The starting design was a 68-residue minibinder that took up no reliably predicted position on its target, a MarR family transcriptional regulator from Paracoccaceae. All structures, and every gain, loss or retention of binding, were computed rather than measured.

Target sequence: MTRDAARAAPSDLSNGSNLPALDRDGHSVLDLDGYIPFLISAVGNKWSRSSSNLYLKEFGIGVTEWRMLAMLAIEPRITAYRMCQVIGLDKAAASRGLKAMEARGLVRSWQEDPQNHRKLIELTDEGWALHDRIIVVARRREALMLADLSRDEVATLAALLRRMHKRIPDLLAIDSEDF

Starting binder sequence: SNEKFTEEEAKEYLSYLEEKAKKGEEVEVTHEGKTYTLPAELVYGIARLNIEYLTKDELFEYIVDKLQ

Folding the sequences together gives this model.
């Protein structure tokens, strides 16, 4: 009935973590219900899988391609590098998605300046038509996910996620010297 | 292969996939010497909307990439 595996340990901000750790047989273990990186991954992975299956079935593209279409709708005529930076894709996944979308006529790319080797990317008319079909579904799915949250809670969540996102370069900088 | 499906090949493949999808079955897709067993409904959804634009190799690579 009752799990007696771990006991909350006192928080110590001097250790660089605000998350309380649990004690299990003398080991410090994570309380995953309050461990923000786990919560973000769990929601994000499940959202992406369910979105991908729906979009693959109905539109023949995955959630990765949808995010690219959405990005291009907001900021047209951008490089693949810029797109990968914003939506957090690795270069290989972005390249495969863009190749498929270009072959299908959803996006086009070109080199605007012969001296500049970077290609610009934008939606075609067919890309816009697909975008307009998917955004209806995407907004409805988001509304269902957030149904139990107030408008203030949603605004706060967005602000907090943006603040966390700004810290990512600091995380990347701690690799070798801090260990 | 680097060839696209002909119109006849595409019609036959899509009909096969649709039949399997209606039954809730899986289908085999082979890419680069590996065979994957994948949900027919998702394979059909991808194929019906991409098959005329991609070569056979590109289509199967895309299917595997999205479902693995």
């Amino acid at each position: 009935m009752t799990r007696d595996a771990a006991r909350a340990a006192p928080s110590d901000l001097s250790n660089g973590s605000n998350l309380p750790a649990l004690d299990r047989d003398g080991h410090s273990v994570l309380d995953l219900d309050g461990y923000i990186p786990f919560l973000i991954s769990a929601v994000g992975n499940k959202w992406s899988r369910s979105s991908s299956n729906l979009y693959l079935k109905e539109f023949g593209i995955g959630v990765t391609e949808w995010r690219m279409l959405a990005m291009l709708a907001i900021e047209p005529r951008i490089t693949a590098y810029r797109m990968c930076q914003v939506i957090g894709l690795d270069k290989a996944a972005a390249s495969r998605g863009l190749k498929a979308m270009e072959a299908r006529g959803l996006v086009r790319s070109w080199q605007e300046d012969p001296q500049n080797h970077r290609k610009l990317i934008e939606l075609t008319d067919e890309g816009w038509a697909l975008h307009d079909r998917i955004i209806v579904v995407a907004r409805r799915r988001e509304a269902l996910m957030l149904a139990d949250l107030s408008r203030d809670e949603v605004a706060t969540l967005a602000a907090l996620l943006r603040r966390m996102h700004k810290r990512i370069p600091d995380l990347l900088a701690i690799d070798s010297e801090d260990f | 292969s680097n060839e696209k499906f002909t119109e006849e090949e595409a019609k036959e493949y899509l009909s096969y996939l649709e039949e399997k999808a209606k039954k809730g079955e899986e289908v085999e897709v082979t890419h680069e010497g590996k065979t994957y067993t994948l949900p027919a409904e998702l394979v059909y959804g991808i194929a019906r909307l991409n098959i005329e634009y991609l070569t056979k190799d590109e289509l199967f690579e895309y299917i595997v990439d999205k479902l693995q």

Each round applied swaps to the running best binder, initially the starting design. Round 1 made p.Asp65Asn in helix 3, where, without a settled pose, the aspartate had no assignable partner. The swap was predicted to impair binding. The variant also lacked a dependable pose, so no contact explained the cost of removing the charge.

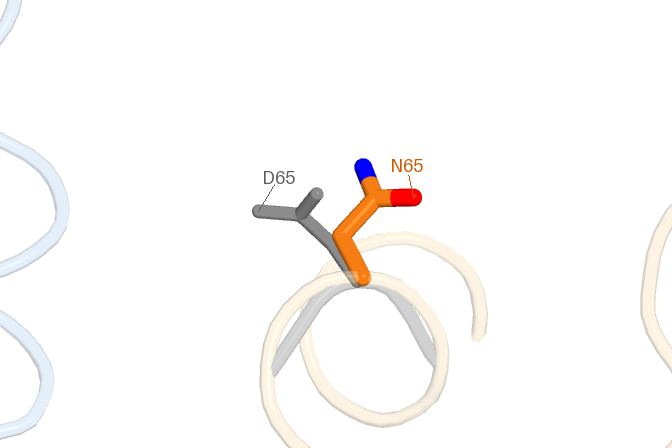
Binder swap p.Asp65Asn, with the old binder overlaid on the new pose, the old side chain gray and the new orange; target residues, blue in close-ups, were too distant to draw. The close-ups each come from a single predicted structure, whose polar contacts are dashed; the description keeps to bonds found in a majority of the models.

Round 2 put an acid in place of a hydrophobic helix 3 residue with p.Leu67Glu. It underperformed in silico. The binder's position remained uncertain, as did the cause.

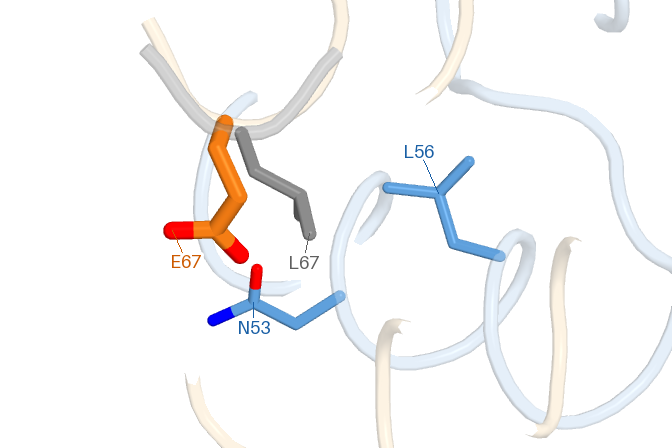
Binder swap p.Leu67Glu with target Asn53 and Leu56.

Round 3 altered neighbouring helix 2 residues with p.Arg48Trp + p.Leu49Gln, trading a positive charge for a large aromatic group and a leucine for a polar amide. Predicted binding was weaker. No clear interface emerged, and neither swap could be blamed individually.

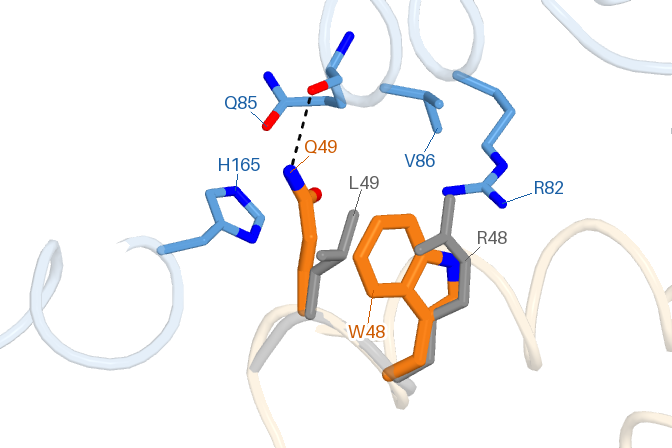
Binder swaps p.Arg48Trp + p.Leu49Gln, with the old binder overlaid on the new pose, near target Arg82, Gln85, Val86 and His165.

In round 4, p.Glu41Asp + p.Gly45Ser + p.Leu49Glu shortened an acid, added a hydroxyl and introduced a negative charge along one face of helix 2. This combination ranked lower. It yielded no trustworthy contacts from which to infer a reason.

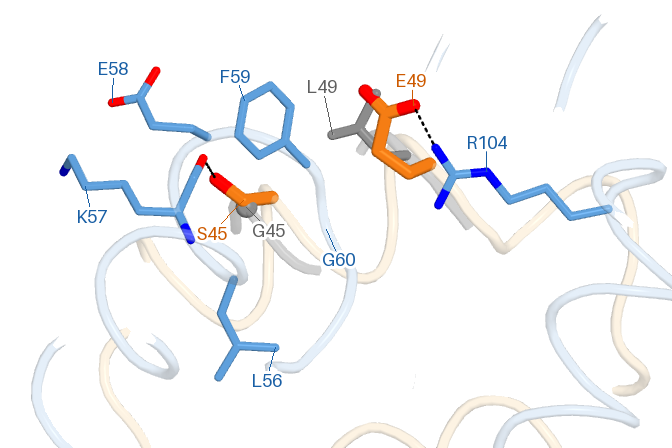
Binder swaps p.Gly45Ser + p.Leu49Glu with target Leu56 through Gly60 and Arg104.

Round 5, p.Glu41Lys + p.Leu67Ile, reversed a charge in helix 2 and changed side-chain branching in helix 3. The pair was predicted to be damaging, again with the pose unresolved.

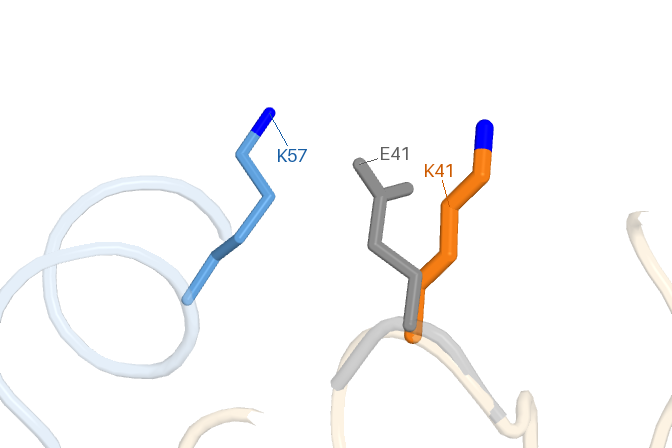
Binder swap p.Glu41Lys with target Lys57.

Round 6 trimmed a helix 2 side chain to a methyl group through p.Ile46Ala. The variant underperformed in silico. Lost hydrophobic surface may have mattered, although no reliable pose was available to support this.

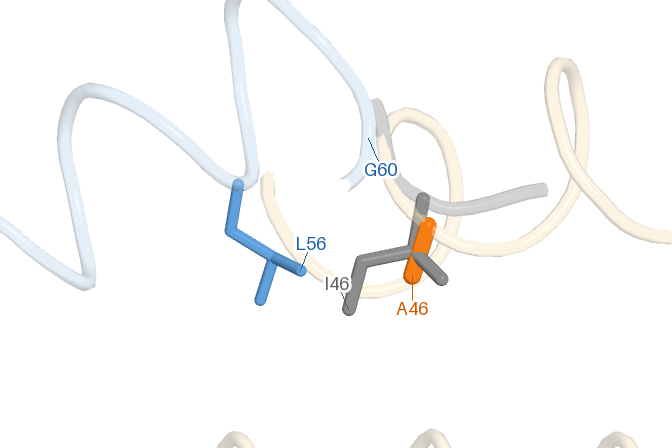
Binder swap p.Ile46Ala with target Leu56 and Gly60.

Round 7 made a similar truncation one turn earlier, p.Leu42Ala. It was predicted to be tolerated, ranking about level with the starting design, which remained the running best. The leucine apparently contributed little while the binder lacked a defined position.

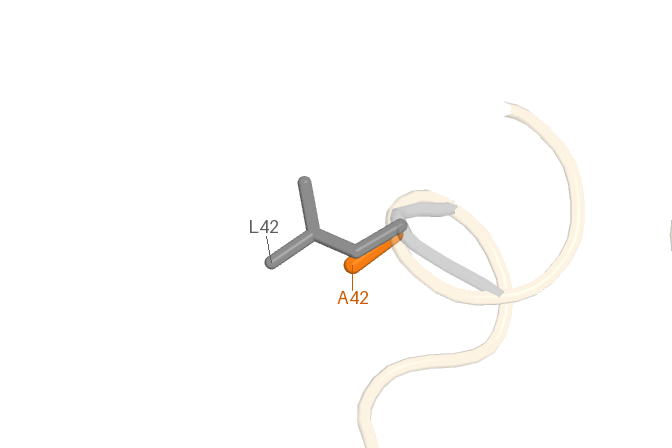
Binder swap p.Leu42Ala, with the old binder overlaid on the new pose and no target residue near enough to draw.

Round 8 introduced p.Leu49Phe in helix 2, where the leucine had no established partner. The swap was predicted to improve binding and was carried forward. The binder now adopted a defined pose, with Phe49 against target Glu58, Phe59, Gly60 and Arg104. A broad, flat ring probably covered this patch, where a target helix ended in a loop, more fully than leucine could.

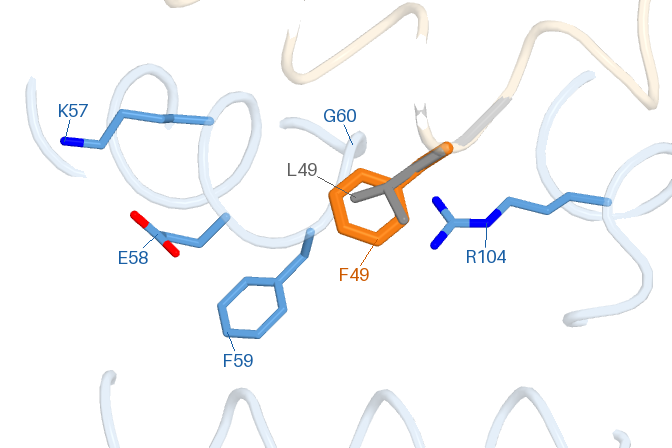
Binder swap p.Leu49Phe with target Lys57 through Gly60 and Arg104.

Round 9 combined p.Phe49Tyr + p.Lys66Pro. Binder Phe49 occupied the patch just described, while Lys66 in helix 3 lay against target Leu56 and formed a salt bridge with target Glu65. Predicted binding was far weaker, and the defined pose disappeared. Proline could not keep the salt bridge and may have distorted the helix, while the tyrosine hydroxyl may have been costly to bury; their effects were not separated.

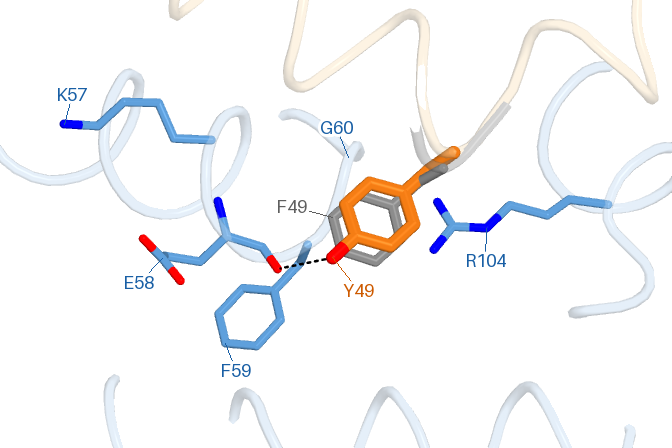
Binder swap p.Phe49Tyr with target Lys57 through Gly60 and Arg104.

Round 10 made p.Tyr62Phe in helix 3, where the tyrosine touched target Glu65 and Ala100 and hydrogen-bonded to that glutamate. The variant ranked higher and became the running best. Phe62 kept the same packing partners without the hydrogen bond. The ring therefore seemed to be the useful part, and the bond may not have repaid the cost of stripping water from the hydroxyl.

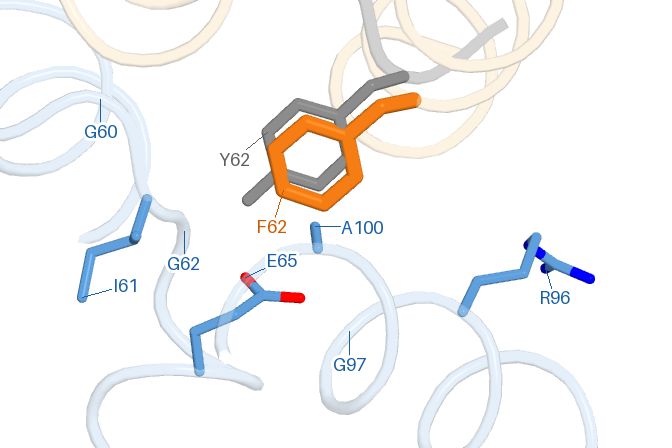
Binder swap p.Tyr62Phe amid target residues including Gly62, Glu65, Gly97 and Ala100.

Round 11 paired p.Leu42Ile + p.Lys66Gln. Binder Leu42 rested on target Asn53, and binder Lys66 contacted target Leu56 and Glu65, forming a salt bridge with the latter. The pair was predicted to be advantageous and was retained. Ile42 reached target Leu56 as well as Asn53, while Gln66 stayed against Leu56 and hydrogen-bonded to Glu65. Fuller enclosure of the target leucine may have helped, but neither swap could be credited alone.

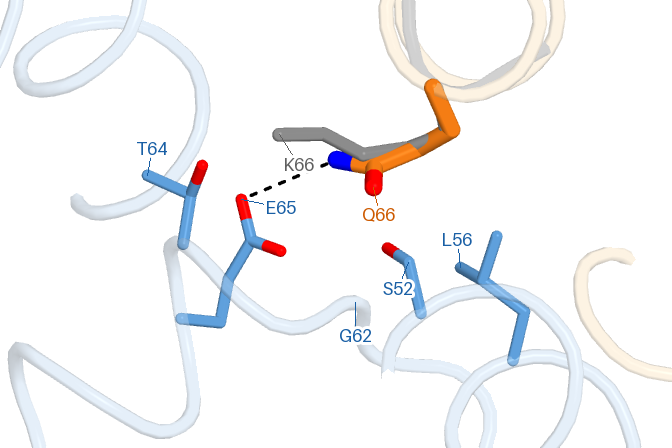
Binder swap p.Lys66Gln with target Ser52, Leu56, Gly62, Thr64 and Glu65.

In round 12, p.Tyr53Asp + p.Phe62Arg replaced aromatic residues with charged ones. Binder Tyr53, in helix 2, had leaned on target Ala103 and Arg104, and binder Phe62 on target Glu65 and Ala100. The variant ranked far lower and could no longer be placed reliably. Although each new charge was opposite to that of a nearby target residue, this apparently did not compensate for losing the rings over the target alanines.

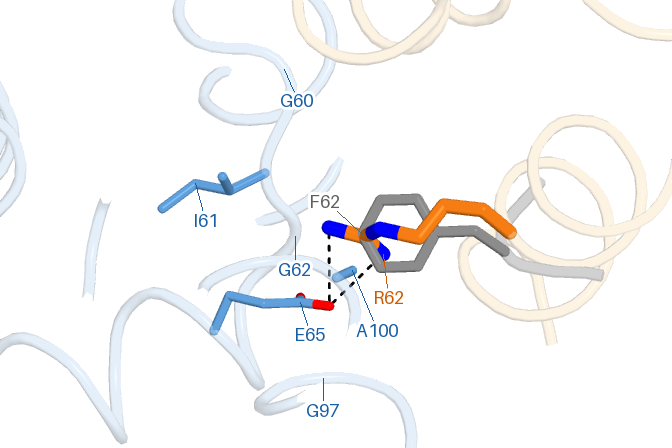
Binder swap p.Phe62Arg amid target residues including Gly62, Glu65, Gly97 and Ala100.

Round 13 comprised p.Glu52Lys + p.Glu58Asp + p.Asp65Asn. Binder Glu52 in helix 2 had no consistent target partner, whereas binder Glu58 and Asp65 in helix 3 made packing contacts and salt bridges with target Lys99 and Arg96, respectively. The set outperformed the running best in silico and replaced it. Lys52 remained unengaged, Asp58 kept the salt bridge without the packing, and Asn65 kept the packing without the salt bridge. These contacts did not explain the gain. Because p.Asp65Asn alone had ranked lower in round 1, its effect either depended on context or was outweighed here.

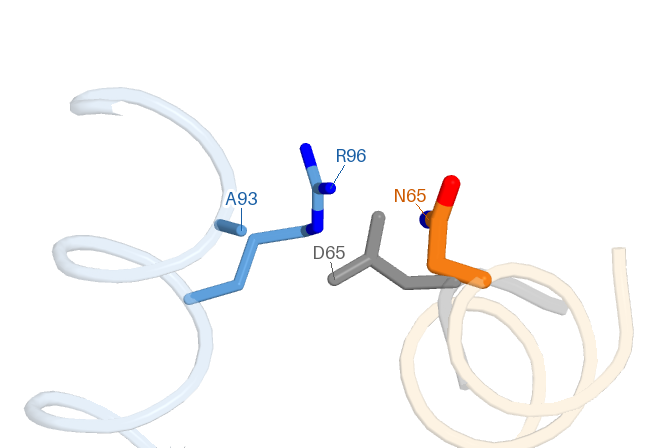
Binder swap p.Asp65Asn with target Ala93 and Arg96.

Round 14 applied p.Ile46Phe + p.Arg48Gln + p.Leu54Val. In binder helix 2, Ile46 met target Leu56 and Arg48 hydrogen-bonded to the backbone of target Lys57; in the following loop, Leu54 touched target Ala100. The set was predicted to be severely damaging. Phe46 lay against target Gly60 instead, Gln48 had no persistent contact, and Val54 only grazed target Ala103, while binder Ile63 newly met target Leu56. A bulkier residue combined with shorter ones probably disturbed a close fit, although the individual costs were unknown.

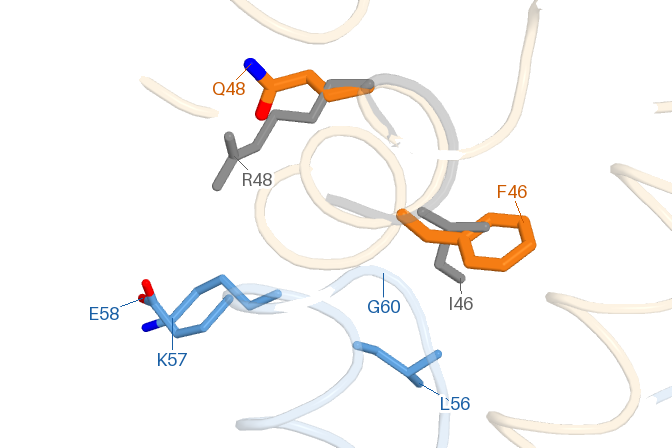
Binder swaps p.Ile46Phe + p.Arg48Gln with target Leu56, Lys57, Glu58 and Gly60.

Round 15 made p.Gly45Gln in helix 2, where the glycine lightly brushed target Leu56, Lys57 and Gly60. The swap was predicted to impair binding greatly. Gln45 pressed against target Lys57, and binder Ile42 lost its contact with target Asn53. Glycine had probably allowed a close approach between helices that a long side chain obstructed.

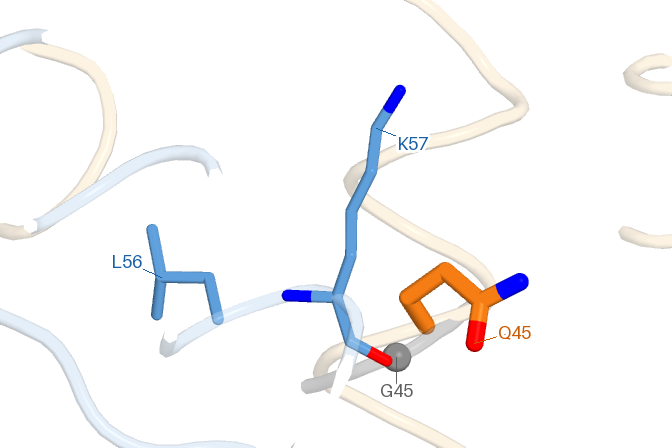
Binder swap p.Gly45Gln with target Leu56 and Lys57.

The best design overall was that of round 13, carrying p.Leu42Ile + p.Leu49Phe + p.Glu52Lys + p.Glu58Asp + p.Tyr62Phe + p.Asp65Asn + p.Lys66Gln. It ranked far above the starting design and had a confidently predicted interface.

Final binder sequence: SNEKFTEEEAKEYLSYLEEKAKKGEEVEVTHEGKTYTLPAEIVYGIARFNIKYLTKDDLFEFIVNQLQ

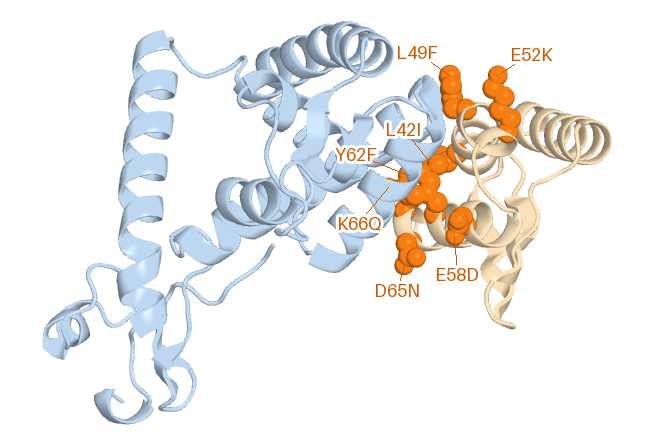
The final complex, with the target pale blue, the binder pale orange and side chains that differ from the start shown as orange spheres.

Overall, the predictions favored a binder whose helices 2 and 3 presented a closely fitted hydrophobic face around target Leu56, Gly60 and Ala100. The clearest evidence supported phenylalanine at binder position 49, against target Glu58 through Gly60 and Arg104, and at position 62, against target Glu65 and Ala100. Aliphatic Ile42 and Ile46 covered target Leu56, Tyr53 and Leu54 covered target Ala103 and Ala100, and Gly45 appeared to leave room for close approach.

Polar binder residues lined the rim of the favored model, although their individual contributions there were not isolated. Glu41 and Asp58 paired with target Lys57 and Lys99, Arg48 and Asn50 hydrogen-bonded to the target backbone at Lys57 and Gly60, and Glu61 and Asn65 rested on target Arg96. Gln66 hydrogen-bonded to target Glu65 and, through its backbone, to target Arg49. The predictions disfavored a long side chain at binder position 45 and truncation at 46. On the less direct evidence of combined swaps, they also disfavored extra bulk at 46, shorter residues at 48 and 54, polar groups at 49, charges at 53 and 62, and proline at 66.